# Shaping a minibinder against a GRAM domain protein

A leucine stands on a loop of our target, flanked by a valine and a glutamate, offering a greasy side chain for a partner to lean on. The target is a GRAM domain-containing protein from the TACK group, and the partner is a helical minibinder of 72 residues. Every structure and binding effect here is computed, and none has been measured.

Target sequence: MKRVLERNEQVLIEDEAEYIGGHSKVLESSKGVLVLTNKKLVFERIVGSVRHRRPEIIFIINLTNAKELKLGEPGRLAKPVITVVYEAEDRKLEQPSFAISSRERWISALETVKIGGFVP

Starting binder: DSFKRLARRVIRFARRLRRKGLGEREVEQLLALIREIRIAGFEGKSRRYYRRLVRRLRRLFRKYRRKFYYSQ

Computed backbone of the complex, before any changes:
Amino acid sequence: MKRVLERNEQVLIEDEAEYIGGHSKVLESSKGVLVLTNKKLVFERIVGSVRHRRPEIIFIINLTNAKELKLGEPGRLAKPVITVVYEAEDRKLEQPSFAISSRERWISALETVKIGGFVP
Amino acid sequence: DSFKRLARRVIRFARRLRRKGLGEREVEQLLALIREIRIAGFEGKSRRYYRRLVRRLRRLFRKYRRKFYYSQ
């Protein structure tokens, strides 16, 4: 993660992820890193060549604006998908979805943050 | 893969409509379906379910392309 943390902010989990849609203004899917802190959920897209990859921040979601978080049950050898329903700056509800690598790591991290509507 | 090409076409169409301020509901429906198909793929849902969703996307895309033909 390249974003500077706030004074009382700490990273709870950082995971390789793929944004797969659900935000009305971000239509293209992209691979990147999904970071949960005690204050925010951040998605950073990986851009550049194989030798010179760098992050670009696509989403910063304040957890106080998160209304619901859904964590799917994948089939065998498949990836879980997390969906966050949040109120964006324009007051519209957006629901971006991300394919992540480990359901159990995310459950553990999410239980520490107390987002409304999260039930593992 | 054929879904990836279809999704790119649908997204281009959605962007064109948005630039013209048209079809907000139709665009939202198409994009929601793309998302649902991607979720189904990553979570390993059945091939039958996945194919059914892709067929629905094709039908809706054809329908909305016809609806907005003279606006493109």

That leucine is the target's Leu27. The binder's first helix meets its loop, while the second lies across strands carrying target Ile20, Val81, Ser97 and Ala99. Each trial makes replacements in the template, meaning the best design so far, and is judged against it.

## Trial 1: Position 18

Problem: What happens when binder Arg18, in helix 1, changes to Glu?

Solution: Predicted affinity falls sharply. The arginine hydrogen-bonds to the backbone of target Ser24 and rests against target Leu27. Glutamate loses the bond and only grazes the leucine, probably because it is shorter and cannot donate a hydrogen bond. The starting design remains the template.

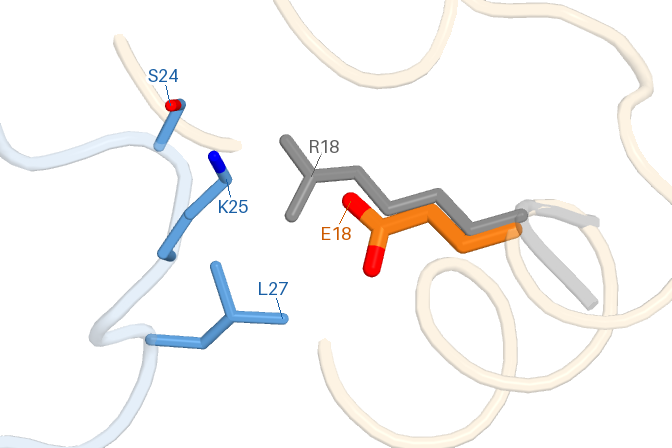
Arg18 to Glu near target Ser24, Lys25 and Leu27, with the old side chain gray, the new one orange and target residues blue. Here and below, any dashes link polar atoms that lie close in one sampled model; a bond that most other predictions lack is treated as absent in the text.

## Trial 2: Positions 31 and 44

Problem: How does the binder fare with Leu31 to Val in helix 2 and Gly44 to Leu in the following loop?

Solution: It ranks worse, so neither is kept. Valine still packs on target Leu27, and the new leucine settles against target Ala78, which glycine only brushed. These contacts do not explain the decline, though the loop may prefer glycine's flexibility.

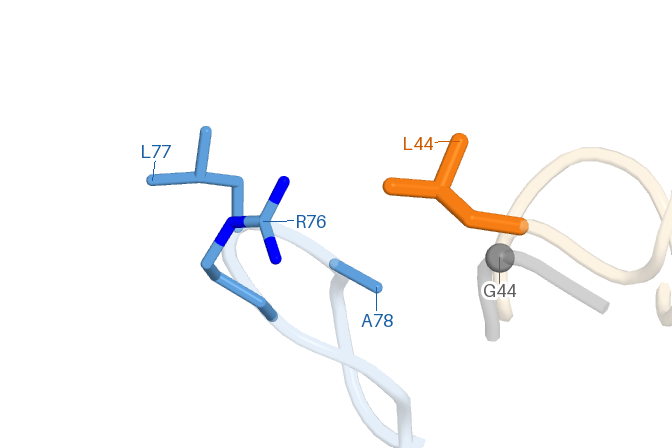
Gly44 to Leu beside target Arg76, Leu77 and Ala78.

## Trial 3: Positions 15 and 42

Problem: What follows from Arg15 to Met in the binder's first helix, with Phe42 to Met in its second?

Solution: The pair ranks far worse and is dropped. In the template, Arg15 forms a salt bridge with target Glu28, and Phe42 covers target Glu18, Ile20, Lys79 and Ala99. The variant has no reliable bound structure, so we cannot see what either methionine does.

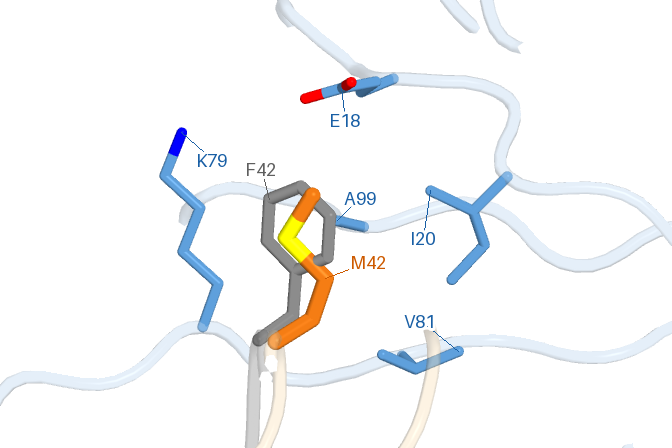
Phe42 to Met among target Glu18, Ile20, Lys79, Val81 and Ala99.

## Trial 4: Position 15

Problem: What does binder Arg15 to Tyr do alone?

Solution: Predicted affinity rises, and this design becomes the template. The salt bridge to target Glu28 gives way to packing on target Leu27. An exposed salt bridge competes with water and often contributes little, so covering the leucine with an aromatic ring is plausibly the better bargain.

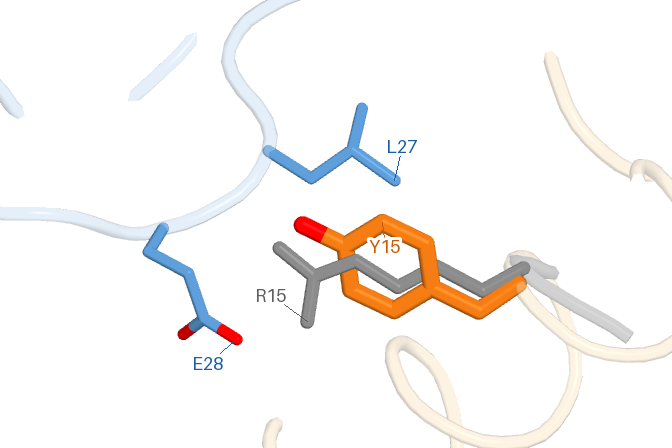
Arg15 to Tyr next to target Leu27 and Glu28.

## Trial 5: Position 42

Problem: How does the template respond to Phe42 to Ala?

Solution: With a steep fall in predicted affinity, so phenylalanine stays. Alanine keeps the backbone-to-backbone hydrogen bond with target Lys79 but gives up the ring's packing, and binder Glu43 leaves target Pro74. Binder Ile11 and Arg38 gain contacts on the target's Leu27 loop, yet in this template those apparently do not cover the loss.

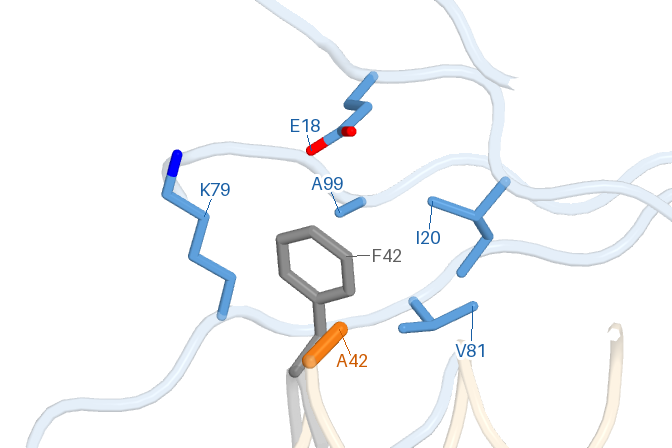
Phe42 to Ala, shown with target Glu18, Ile20, Lys79, Val81 and Ala99.

## Trial 6: Position 39

Problem: What comes of changing binder Ile39, in helix 2, to its isomer Leu?

Solution: The design ranks far worse, and isoleucine is retained. Leucine keeps target Val81 and adds target Ile20, but binder Arg35 loses target Gln95 and binder Glu43 loses target Pro74. Although binder Ile11 and Arg38 make new contacts, the different branching may seat the helix less comfortably.

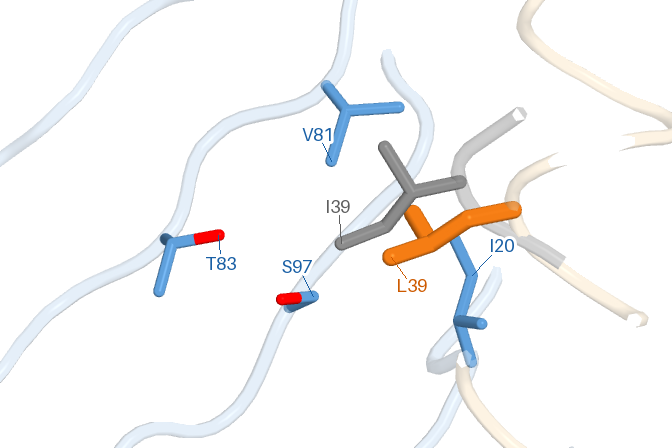
Ile39 to Leu near target Ile20, Val81, Thr83 and Ser97.

## Trial 7: Positions 43 and 44

Problem: What about Glu43 to Gln and Gly44 to Ile, where the binder's second helix ends?

Solution: Predicted affinity falls a long way, and both are discarded. Glu43 had packed on target Pro74 and Val81, its backbone bonded to that of target Gly75. No convincing complex emerges for the variant. A branched residue may strain the turn at 44, though neither replacement is isolated.

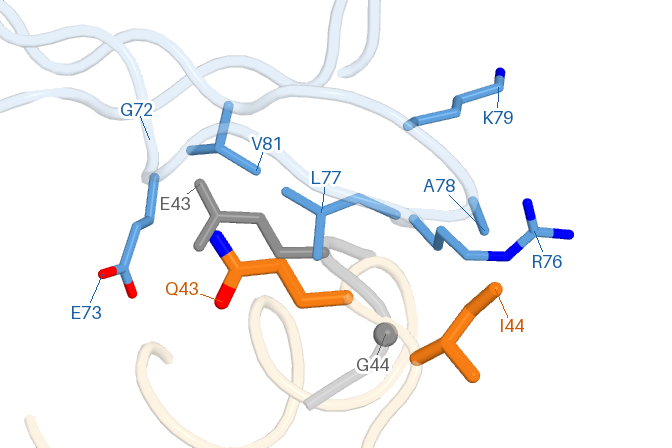
Glu43 to Gln and Gly44 to Ile by target Gly75's neighbors Glu73, Arg76 and Ala78, with Val81.

## Trial 8: Positions 11 and 35

Problem: Where do Ile11 to Lys in helix 1 and Arg35 to Tyr in helix 2 leave the binder?

Solution: Far below the template, which stands. Ile11 had rested on target Leu27, while Arg35 packed on target Gly21 and hydrogen-bonded to target Ser97 and the Gln95 backbone. The variant cannot be placed with confidence. A charge beside the leucine could be costly, but either replacement may be responsible.

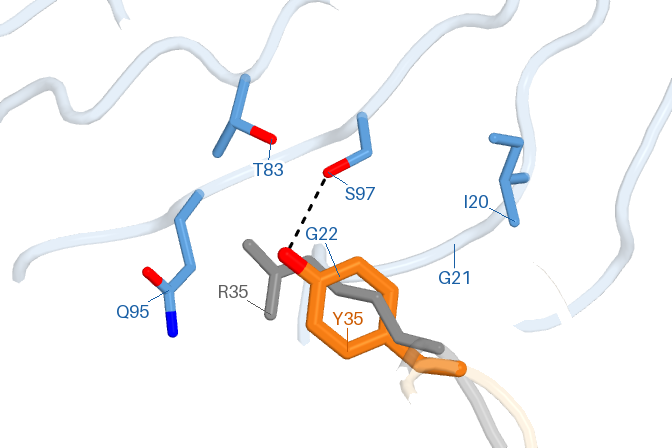
Arg35 to Tyr facing target Gly21, Gly22, Gln95 and Ser97.

## Trial 9: Positions 35 and 42

Problem: And if binder Arg35 to Tyr is paired with Phe42 to Arg?

Solution: This ranks much worse and is set aside. Tyrosine lies on target Gly21 and Gly22 and still bonds to target Ser97, while Arg42 forms a salt bridge with target Glu18. Elsewhere, binder Arg18, Ile39 and Glu43 lose their packing on target Leu27, Val81 and Pro74, respectively. Attractive new contacts do not guarantee a better overall fit.

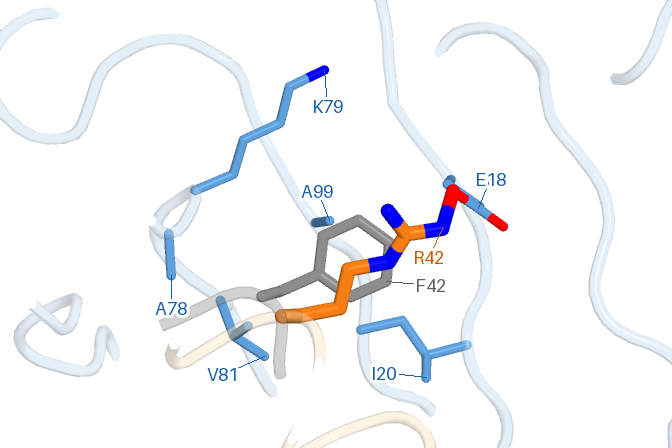
Phe42 to Arg near target Glu18, Ile20, Lys79 and Ala99.

## Trial 10: Positions 11 and 35

Problem: How do binder Ile11 to His and Arg35 to Met perform together?

Solution: Predicted affinity falls heavily, leaving the template unchanged. There is no dependable pose to inspect. Histidine is a more polar neighbor for target Leu27, and methionine cannot reproduce arginine's hydrogen bond to target Ser97, so both are possible causes.

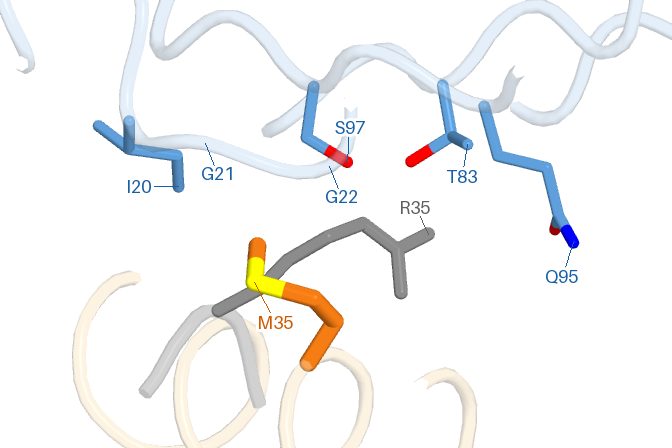
Arg35 to Met opposite target Gly21, Gly22, Gln95 and Ser97.

## Trial 11: Positions 18 and 38

Problem: What results from binder Arg18 to Leu, together with Arg38 to Leu in helix 2?

Solution: A far worse ranking, so both arginines stay. They had hydrogen-bonded to the target backbone, Arg18 at Ser24 and Arg38 at Ile20. Leucine side chains cannot make such bonds, which may be why the variant finds no well-defined position.

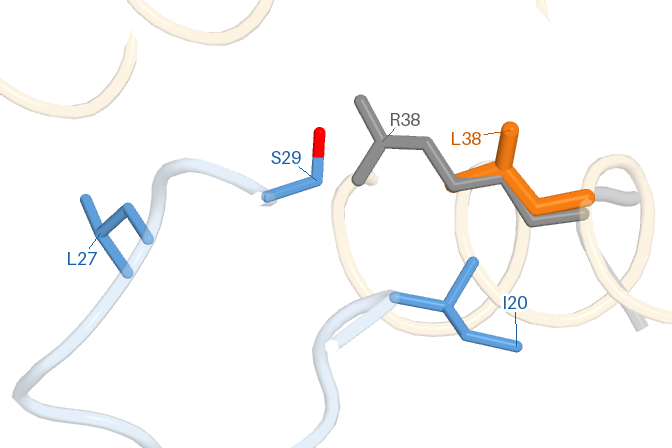
Arg38 to Leu beside target Ile20, Leu27 and Ser29.

## Trial 12: Positions 31 and 35

Problem: What is the effect of Leu31 to Ala and Arg35 to His, a turn apart on the binder's second helix?

Solution: The design ranks better and takes over as the template. Histidine gives up target Gln95 but keeps the bond to target Ser97, lies on target Gly21 and Gly22, and bonds to the Gly21 backbone. Glycines leave backbone exposed, which should suit a flat, polar ring.

Alanine hardly reaches target Leu27, while binder Tyr15 gains hydrogen bonds to that residue's backbone and to target Glu28. Binder Ile11 also reaches Glu28, though binder Arg18, Ile39 and Glu43 lose some packing. The binder seems to have resettled, and neither replacement can claim the credit alone.

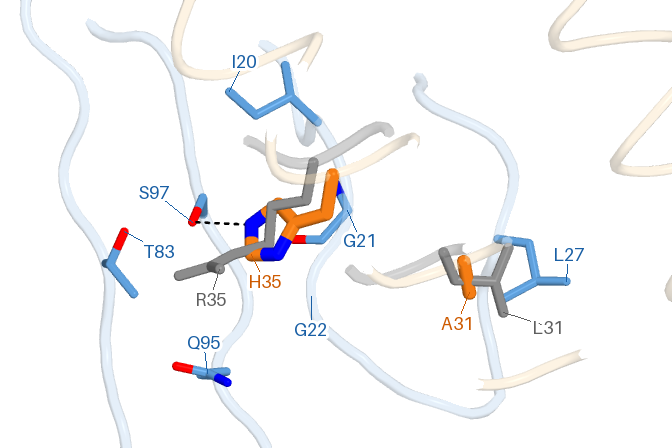
Arg35 to His and Leu31 to Ala with target Gly21, Gly22, Leu27 and Ser97.

## Trial 13: Positions 35 and 42

Problem: What if binder His35 returns to Arg while Phe42 changes to His?

Solution: Predicted affinity falls greatly, and the template holds. His42 hydrogen-bonds to target Glu18, and the binder regains packing on target Val81 and Pro74. Arg35, however, lacks the bond to the target's Gly21 backbone. That loss may matter, as may putting a polar ring over target Ile20.

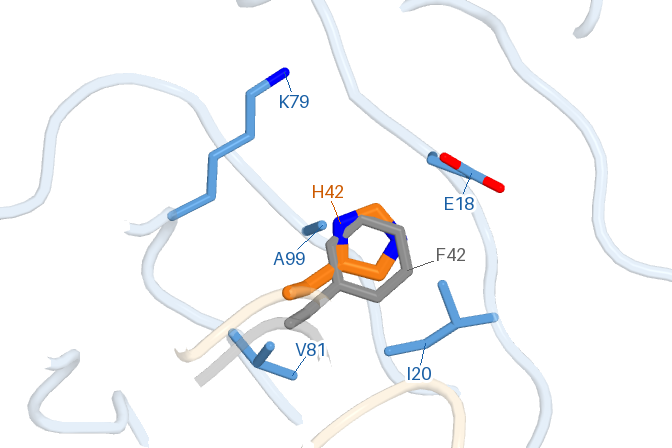
Phe42 to His among target Glu18, Ile20, Lys79 and Ala99.

## Trial 14: Position 18

Problem: How does binder Arg18 to Gln compare?

Solution: It ranks far worse and is not carried forward. The arginine had bonded to the backbone of target Ser24, and the variant yields no trustworthy pose. Glutamine can donate hydrogen bonds, so this result and the glutamate one suggest that reach or positive charge matters too.

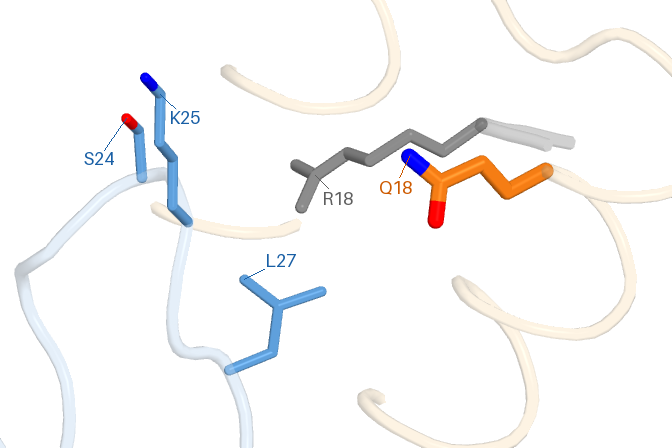
Arg18 to Gln, laid onto the template's pose, near target Ser24, Lys25 and Leu27.

## Trial 15: Position 38

Problem: What does binder Arg38 to Leu do by itself?

Solution: It brings a large fall in predicted affinity and is rejected. In this template, Arg38 bonds to the backbones of target Ile20 and Leu27 and packs on target Ile20 and Ser29. Leucine keeps only the Ile20 packing, and binder Ile11 and Tyr15 slip off target Leu27. Despite new contacts elsewhere, losing the link between strand and loop appears to unsettle the interface.

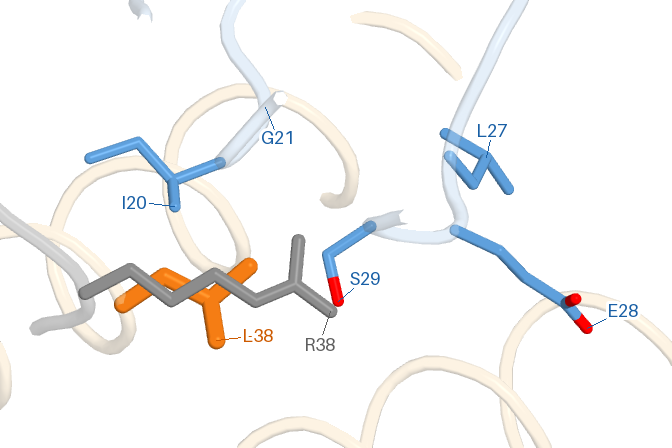
Arg38 to Leu near target Ile20, Leu27, Glu28 and Ser29.

## Trial 16: Positions 38 and 39

Problem: How do binder Arg38 to Gln and Ile39 to Val fare?

Solution: They rank far worse, so the template is unchanged. Valine, like the isoleucine before it, only skims target Ile20, Val81 and Ser97. Glutamine packs on Ile20 without arginine's backbone bonds, and binder Tyr15 loses its bond to target Glu28. The resemblance to the leucine result points toward position 38, without proving it.

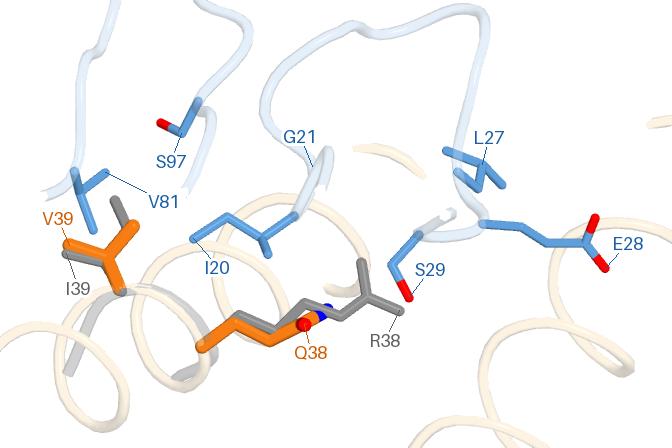
Arg38 to Gln and Ile39 to Val with target Ile20, Leu27, Val81 and Ser97.

## Trial 17: Positions 42 and 63

Problem: What happens with binder Phe42 to Ala and, in helix 3, Lys63 to Glu?

Solution: Predicted affinity rises, and both replacements enter the template. Alanine again sheds the ring's packing while keeping the backbone bond to target Lys79, and binder Arg38 loses its bond to target Ile20. Neither residue at 63 touches the target steadily, so the contacts do not explain the gain.

Phe42 to Ala ranked far worse in trial 5. The difference could lie in the template, which now has Ala31 and His35, or in Glu63 tempering a very positive binder.

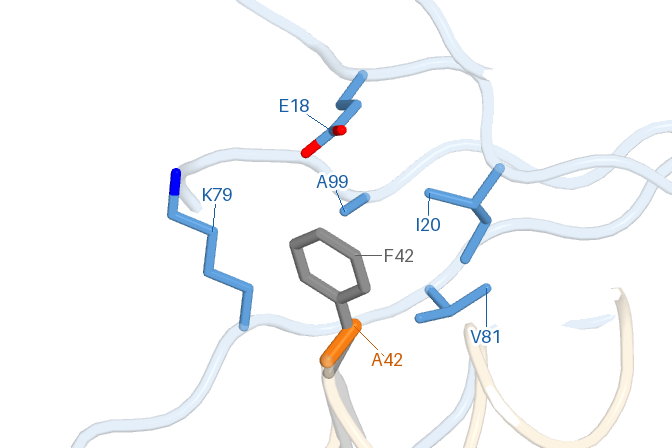
Phe42 to Ala facing target Glu18, Ile20, Lys79, Val81 and Ala99.

## What this target wants

The best design comes from trial 17 and carries Arg15 to Tyr, Leu31 to Ala, Arg35 to His, Phe42 to Ala and Lys63 to Glu. It ranks far better than the start, with a confidently predicted interface.

Final binder: DSFKRLARRVIRFAYRLRRKGLGEREVEQLAALIHEIRIAGAEGKSRRYYRRLVRRLRRLFREYRRKFYYSQ

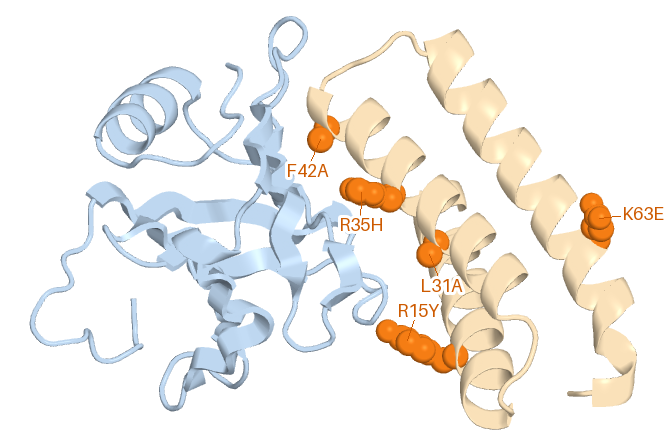
The final complex, with the target pale blue, the binder pale orange and side chains that differ from the start as orange spheres.

Around target Leu27 and Glu28, the predictions favor a hydrophobic isoleucine at binder position 11 and a tyrosine at 15 that both packs and hydrogen-bonds. They favor long, positive donors at 18 and 38, where arginines reach the backbone of target Ser24 and Leu27. Over target Gly21, Gly22 and Ser97, they favor histidine at 35, a gain seen only alongside alanine at 31.

Binder positions 42 and 43 hold the backbone of target Lys79 and Gly75 through their own backbone, with Glu43 also resting on target Val81. The side chain at 42 depends on context: keep phenylalanine unless alanine comes with the other final replacements.

The predictions argue against shortening or neutralizing Arg18 and Arg38, and against leucine at 39. With less certainty, since these came only in pairs, they also disfavor polar residues at 11 or 42 and bulky ones at 44.